The target is ribosomal RNA small subunit methyltransferase I from Ignavibacteriota.

Target sequence: MLYIAATPIGNLEDITLRTIRILKEADLILCEDTRVTGILLRHLEIPHKEFIVINAFNEAKNLDKIIERISGVQSAVLVSDAGTPGISDPGVRLVNAARKAGIEIAAIPGPSSVTAALSIAGIPTDSYLYEGFLPLKKGRQKKLTQLSEIESTIVLFESSHRIEKLLNELSQFMPDRLILVMRELTKKFEETWEGFPGELIAAFPSKISKGEFVVLIAKTGFRRSDELKVNLPE

Starting nanobody, numbered sequentially along its chain: DVQLQESGGGLVQAGGSLRLSCAASGSLLSMLAVGWWRQAPGKEREFVARILDDGEISLADSVKGRFTISIDSAENTLALQMNRLKPEDTAVYYCFAFLRRAYWGQGTQVTVSS

Co-folded model of the target and the binder:
């Protein structure tokens, strides 16, 4: 059995009771960073576990060996450093291979920065496009052009080092889209800023320390004063 | 909710000066950013000047050395001192404040005659 278990995105109280139990019972834990996961397990008072590191290199090179290790135990758990595995994180190829190998897979629902951001935004969420991080160089401009043509809400991730660059690009490609910038979700100094790209650029701090951002691009034409449509069952 | 009201616009000859003022219903010093934008007829609204909460000032290249932005904390007003005005400075000038979202004034007309 391979469990795909969510972990907190910034607040340890957000871990689910079921995730705690599954981690306690696990024979094998697959994670991005053993230090990050080890800190979480120590906080939960879970004794030493066997770890396998999952990253882009290891997932590409050692996939068959990892699948054999999972098949050799009763309970394996995949976690990421934060949130739900397989969303902008390594693990998608692992899950695909586990399915091809006939391994039973179960999700343990829990924290996700995508759903947390969408749930507090107050913008249309009946349809959205998750893009995560944009390409760093090659293909970035093509992607931004494509996104400018997408009418539904778009979910992006961005780092503190690149958020200002992103806002400048959004002002060029989609100056009339309402943007929400969410910093430090679930943490003590959580902030949400809202406006058109030009307004956000004008107000953005000169120094940005650490952290990652969830950036929401609201549906084309949406304005905060607009009445949200309710989906009624037929 | 922050209400902003501009004053001090008018007609001035090229080379002249004007001082715009913006009164706010909320503390300007509590904002992440305060500033001025302008919109010339048939053009998009453009950035003029801002002050961030750490005191950092930024001006558009077209107005550097001619315009000065300041906050009068005692009066809770934002000022834009505009010197050596040019006909291309003709626009409606909008007061801007940002705290989680943007707040805009109604605008004040500045007309620079040649």
């Amino acid at each position: 059995m391979l469990y795909i278990a969510a972990t907190p995105i910034g607040n340890l109280e957000d871990i689910t009771l079921r995730t705690i139990r599954i981690l306690k019972e696990a024979d094998l834990i697959l994670c991005e960073d053993t230090r990050v996961t080890g800190i979480l397990l120590r906080h939960l008072e879970i004794p030493h576990k066997e770890f396998i590191v999952i990253n882009a290199f290891n997932e590409a090179k050692n996939l068959d060996k990892i699948i054999e290790r999972i098949s050799g135990v009763q309970s394996a758990v995949l976690v990421s450093d934060a949130g739900t595995p397989g969303i902008s994180d390594p693990g998608v190829r692992l899950v695909n291979a586990a399915r091809k190998a006939g391994i039973e897979i179960a999700a343990i629902p829990g924290p996700s920065s995508v759903t947390a951001a969408l749930s507090i935004a107050g913008i249309p969420t009946d349809s959205y496009l998750y893009e995560g991080f944009l390409p760093l160089k090659k293909g970035r401009q093509k992607k931004l052009t494509q996104l400018s043509e997408i009418e539904s809400t778009i979910v992006l991730f961005e780092s503190s080092h690149r958020i200002e660059k992103l806002l400048n690009e959004l002002s060029q490609f989609m100056p009339d889209r309402l943007i929400l910038v969410m910093r430090e979700l679930t943490k003590k100094f959580e902030e949400t800023w809202e406006g058109f790209p030009g307004e956000l650029i004008a107000a953005f701090p000169s120094k940005i320390s650490k952290g990652e951002f969830v950036v929401l691009i609201a549906k084309t034409g949406f304005r905060r004063s607009d009445e949200l449509k309710v989906n009624l069952p037929e | 909710d922050v209400q902003l009201q501009e004053s001090g616009g008018g007609l001035v000859q090229a080379g002249g000066s004007l001082r715009l003022s913006c009164a706010a219903s909320g503390s300007l010093l509590s904002m992440l950013a305060v500033g001025w934008w302008r919109q010339a007829p048939g053009k998009e609204r453009e950035f003029v000047a801002r002050i961030l909460d750490d005191g950092e000032i930024s001006l558009a290249d077209s107005v550097k050395g001619r315009f000065t932005i300041s906050i009068d904390s005692a009066e809770n007003t934002l000022a834009l001192q505009m010197n050596r005005l040019k006909p291309e400075d003709t626009a409606v000038y909008y007061c801007f404040a940002f705290l989680r979202r943007a707040y805009w004034g109604q605008g004040t007309q500045v007309t620079v005659s040649s």

Every structure and outcome here is a computed prediction, not a laboratory measurement.

Is it correct to say that L52S/R100L is predicted to bind better than the starting design, our first baseline? No, it does far worse. In the baseline, the binder's Leu52 in CDR2 rests against the target's Ala203, Pro205 and Ser206, where a helix runs into a loop. The binder's Arg100 in CDR3 makes a backbone-to-backbone hydrogen bond with Glu194 on a target strand. The variant has no reliable placement on the target. Serine is small and polar, so it may leave the largely nonpolar patch uncovered, though either swap could be responsible.

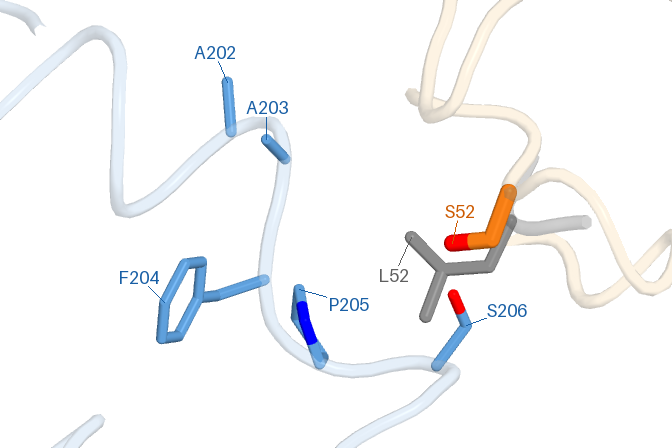
L52S near target Ala203, Pro205 and Ser206, with the old side chain in gray, the new one in orange and target residues in blue. Each close-up shows one of several predicted models, with close polar atoms joined by dashes; the text counts only contacts that most of the models share.

How should L52W rank against the baseline in predicted binding? Far below it. Leucine's contacts with target Ala203, Pro205 and Ser206 give way to an uncertain docking, and this time a single swap is responsible. Tryptophan is hydrophobic too, but its broad, rigid rings probably do not fit where leucine does.

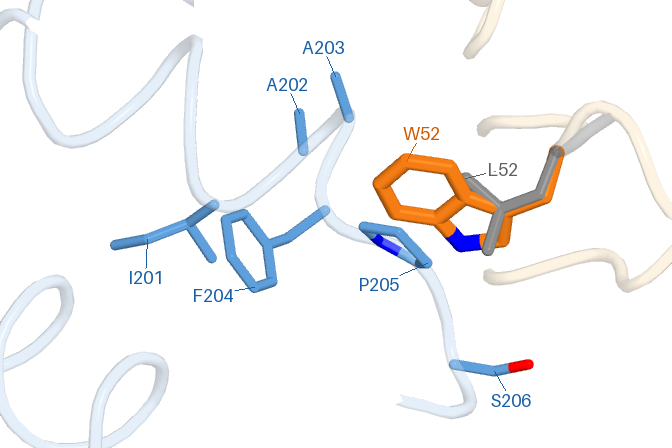
L52W laid onto the baseline pose, near target Ala203, Pro205 and Ser206.

Is L52Y/A102W predicted to harm or help the complex? It harms it greatly. Tyrosine replaces the same binder leucine, while tryptophan replaces Ala102, a CDR3 residue lying against Glu199 of the target helix. No dependable arrangement emerges. Both swaps add considerable bulk, so crowding at either site is plausible.

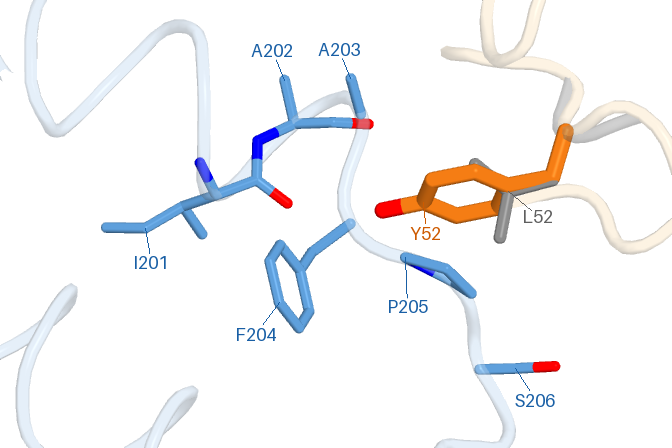
L52Y laid onto the baseline pose, beside target residues Ile201 through Ser206.

What is the predicted effect of A102P on binding? Positive. The binder's Pro102 lies against target Glu199 just as alanine does, so no new contact explains the gain. Proline is compact and restricts the backbone, and it may hold CDR3 in a shape that suits the target. A102P joins the baseline.

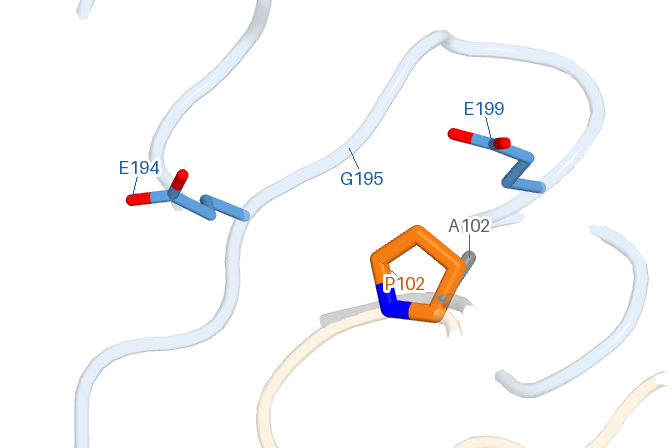
A102P with target Glu194, Gly195 and Glu199.

Compared with this new baseline, does R100Y/R101D improve predicted binding? No, it declines steeply. Before the swaps, the binder's Arg100 bonds through its backbone to target Glu194, and its neighbor Arg101 only grazes that glutamate. Afterward, the binder's position is unresolved. Two positive charges are gone and a negative one is added near a strand carrying target Glu191 and Glu194, so repulsion is a reasonable guess.

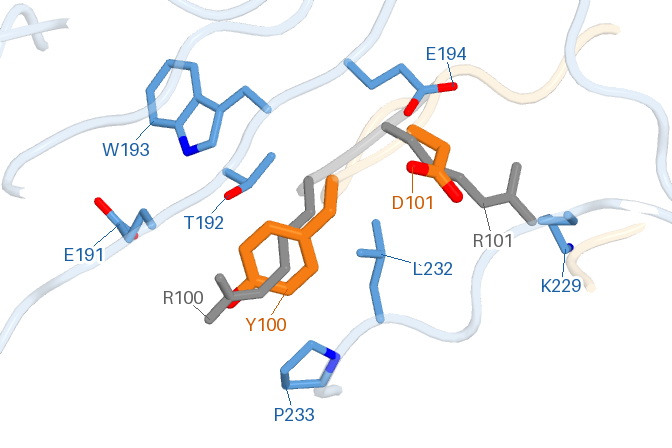
R100Y/R101D with the target strand from Glu191 to Glu194 and target Lys229, Leu232 and Pro233.

Suppose someone swaps in F96H/R100N: would that be a predicted upgrade? No, a major downgrade. The binder's Phe96 in CDR3 normally covers Glu199 and Ala202 on the target helix, while Arg100 holds the backbone bond to target Glu194. Neither contact can be traced in the variant, which docks unconvincingly. Histidine is smaller and more polar than phenylalanine and may cover the helix poorly, but its effect cannot be separated from asparagine's.

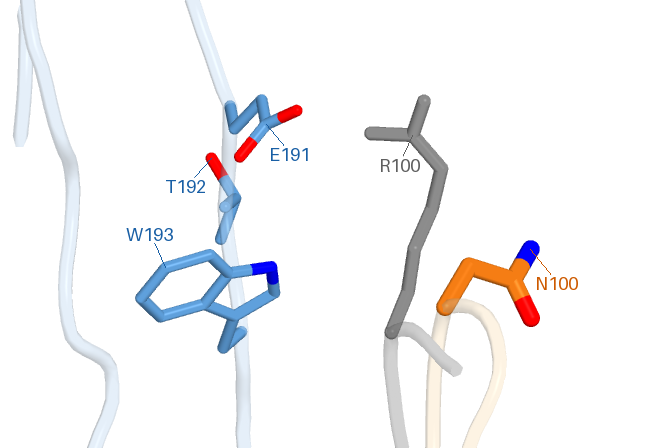
R100N laid onto the baseline pose, near target Glu191, Thr192 and Trp193.

Is it fair to say that A33V/R101D outperforms the baseline in predicted binding? No, it falls far short. The binder's Ala33 in CDR1 meets target Ala203, methyl against methyl, and Arg101 brushes target Glu194. With the swaps, no trustworthy complex forms. Branched valine may be too large for that spot, or aspartate may be repelled by the glutamate. R101D has now appeared in two poor variants, though never alone.

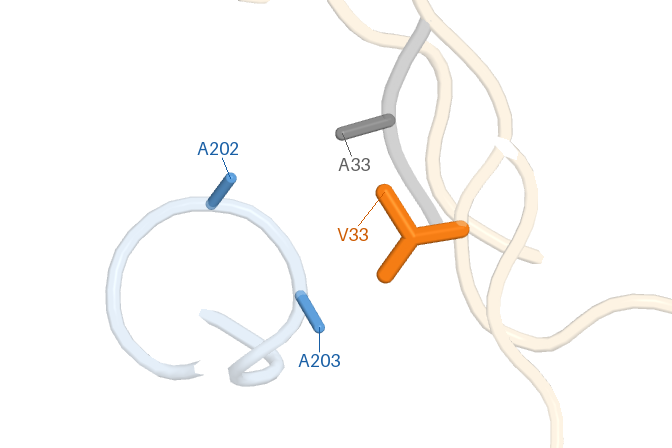
A33V next to target Ala202 and Ala203.

Where should R50V/L52M rank against the baseline in predicted binding? Below it. In the baseline's CDR2, Arg50 donates a hydrogen bond to the backbone of target Ala202, and Leu52 sits against target Ala203 and Ser206. The variant docks differently: Val50 just skims target Ile39, and Met52 leans on target Leu12 and His43. Valine's side chain cannot make arginine's hydrogen bond, so losing that anchor may contribute to the move, although methionine could play a part too.

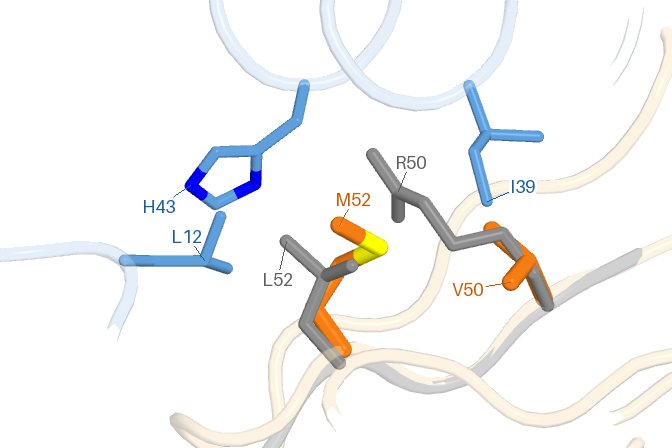
R50V/L52M with the old binder laid onto the new pose, near target Leu12, Ile39 and His43.

Does L32F/A33P help or hurt the predicted complex? It hurts badly. These CDR1 neighbors touch different parts of the target, with Leu32 against the strand's Trp193 and Ala33 against the helix's Ala203. The variant finds no convincing fit. Phenylalanine adds bulk, and proline removes a backbone hydrogen bond donor and may bend the loop; either could unseat CDR1.

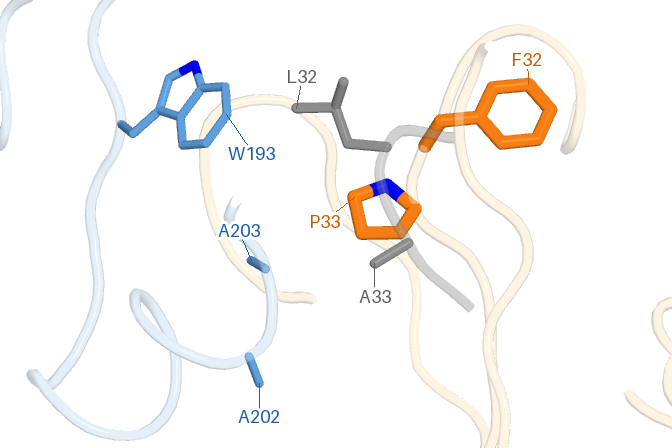
L32F/A33P with target Trp193, Ala202 and Ala203.

What, does R50K/F96L do to predicted binding? It weakens it, and severely. The binder's Arg50 bonds to the backbone of target Ala202, and Phe96 lies over target Glu199 and Ala202, but the variant's placement is too uncertain to assign contacts. Both swaps look conservative. Yet lysine lacks arginine's reach and flat array of donors, and leucine lacks phenylalanine's broad face, which suggests that shape matters at one or both positions.

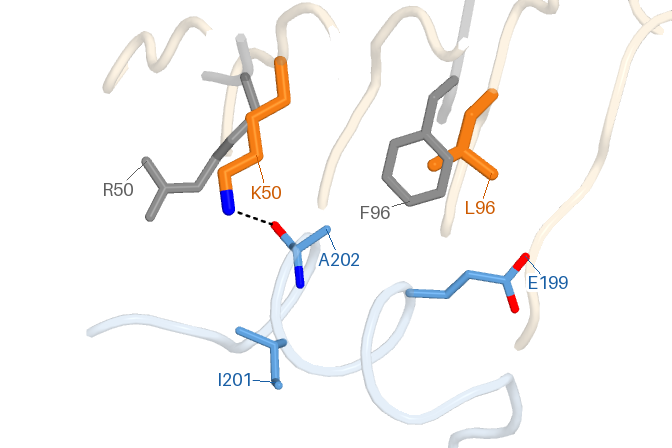
R50K/F96L with target Glu199, Ile201 and Ala202.

Set beside the baseline, does S58K/R100G have better predicted binding? Yes, binding improves. Binder position 58 in CDR2 makes no lasting target contact as either serine or lysine. Gly100 keeps the hydrogen bond to target Glu194, which needs only backbone atoms. The contacts do not explain the gain or say which swap provides it. They do show that the interface can survive without arginine at 100, so its absence alone is unlikely to explain the earlier losses. Both swaps enter the baseline.

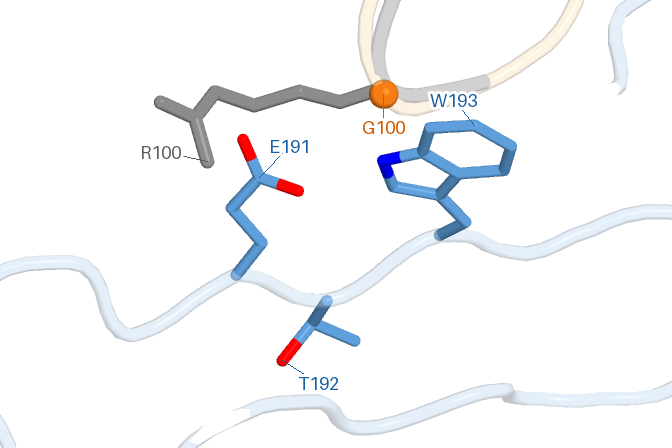
R100G beside target Glu191, Thr192 and Trp193.

If someone swaps in L32I/A33Y, is that a predicted upgrade? No, it is a large step down. The binder's Leu32 and Ala33 rest on target Trp193 and Ala203 respectively, whereas the variant settles nowhere with certainty. Isoleucine branches closer to the backbone than leucine, and tyrosine is much larger than alanine. All three replacements of Ala33 are bigger and appear in much poorer variants, hinting at limited room, although each comes with another swap.

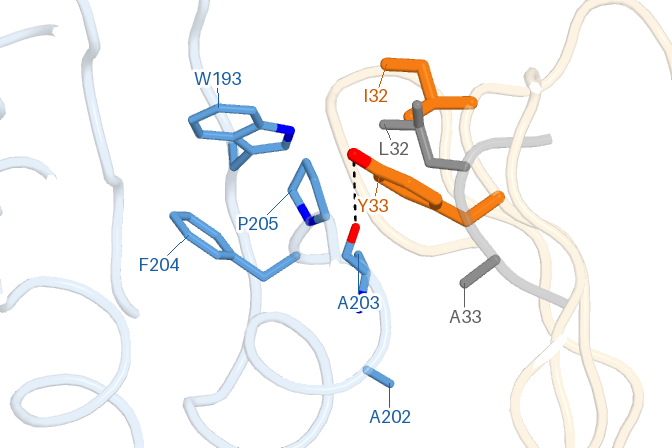
L32I/A33Y with target Trp193 and residues Ala202 through Pro205.

Would it be correct to say that F96T/G100H beats the baseline in predicted binding? No, it underperforms. The binder's Phe96 lies against target Glu199, but the shorter Thr96 holds no regular contact. His100 preserves the backbone bond to target Glu194, and the binder's Arg101 now leans on that residue. Meanwhile, the binder's framework Trp104 loses its hydrogen bond to target Glu199. A looser grip on the helix seems the likeliest cause, though neither swap is tested alone.

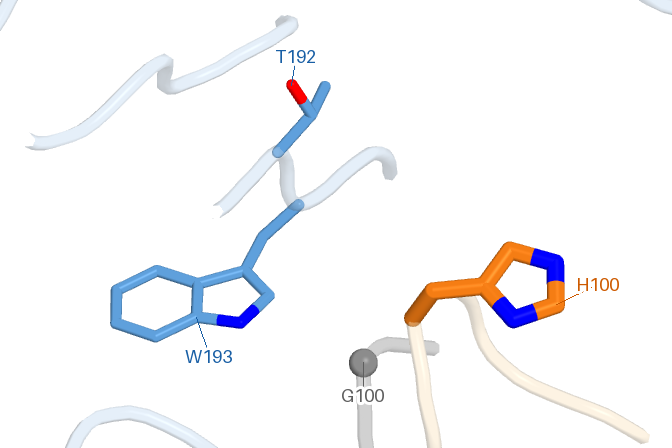
G100H near target Thr192 and Trp193.

How should L32Q/G100R rank against the baseline in predicted binding? Above it. The binder's Gln32 keeps leucine's contact with target Trp193 and adds a hydrogen bond to target Glu191. The restored Arg100 retains the backbone bond to target Glu194 and also lies against Glu191, which glycine does not. An amide donor and a positive side chain both suit an acidic partner, so either or both may supply the gain. Both swaps are kept.

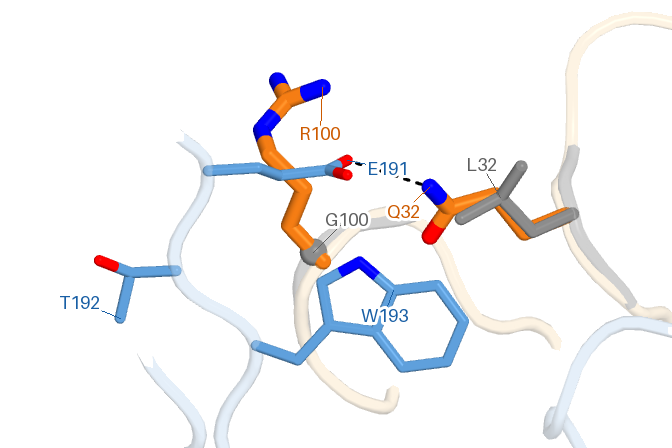
L32Q/G100R with target Glu191, Thr192 and Trp193.

This variant is the best overall. It differs from the start by L32Q/S58K/A102P, and it is predicted to bind far better, with a confidently modelled interface.

Final sequence: DVQLQESGGGLVQAGGSLRLSCAASGSLLSMQAVGWWRQAPGKEREFVARILDDGEIKLADSVKGRFTISIDSAENTLALQMNRLKPEDTAVYYCFAFLRRPYWGQGTQVTVSS

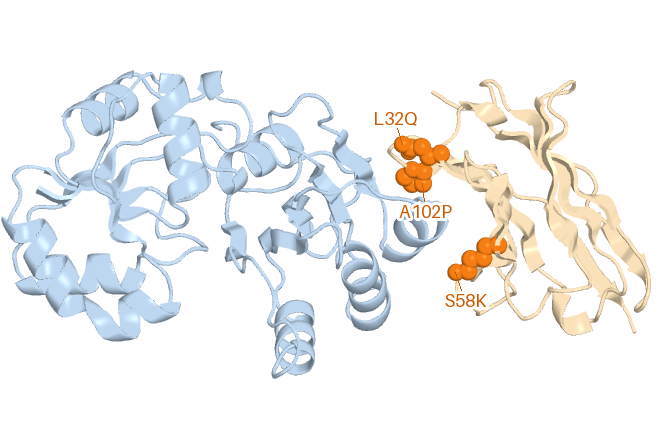
The whole final complex, with the target in pale blue, the binder in pale orange and side chains that differ from the start as orange spheres.

The predictions favor a binder that spans the target's strand, helix and following loop. At the strand, they favor glutamine at binder position 32, touching target Trp193 and bonding to Glu191. Binder position 100 supplies a backbone bond to target Glu194 with glycine, histidine or arginine, and arginine can also reach Glu191.

At the helix, they favor aromatic side chains: binder Phe96 over target Glu199 and Ala202, and binder Phe98 against target Trp193, Leu200 and Ala203. The binder's framework adds Trp37 against target Gly198, Phe47 against Ala202 and Trp104 bonded to Glu199. Binder Arg50 anchors the backbone of target Ala202, while the compact Ala33 and Pro102 meet target Ala203 and Glu199 respectively. At the loop, they favor leucine at binder position 52, with binder Asp54 and Glu56 bonding to target Ser206. Several of these residues are never varied, and Lys58 is retained without a clear role.

The clearest thing to avoid is tryptophan at binder position 52. On the weaker evidence of paired swaps, the predictions also disfavor other replacements of the binder's Leu52, Arg50 or Phe96, larger residues at 33, bulk at 102 and a negative charge at 101.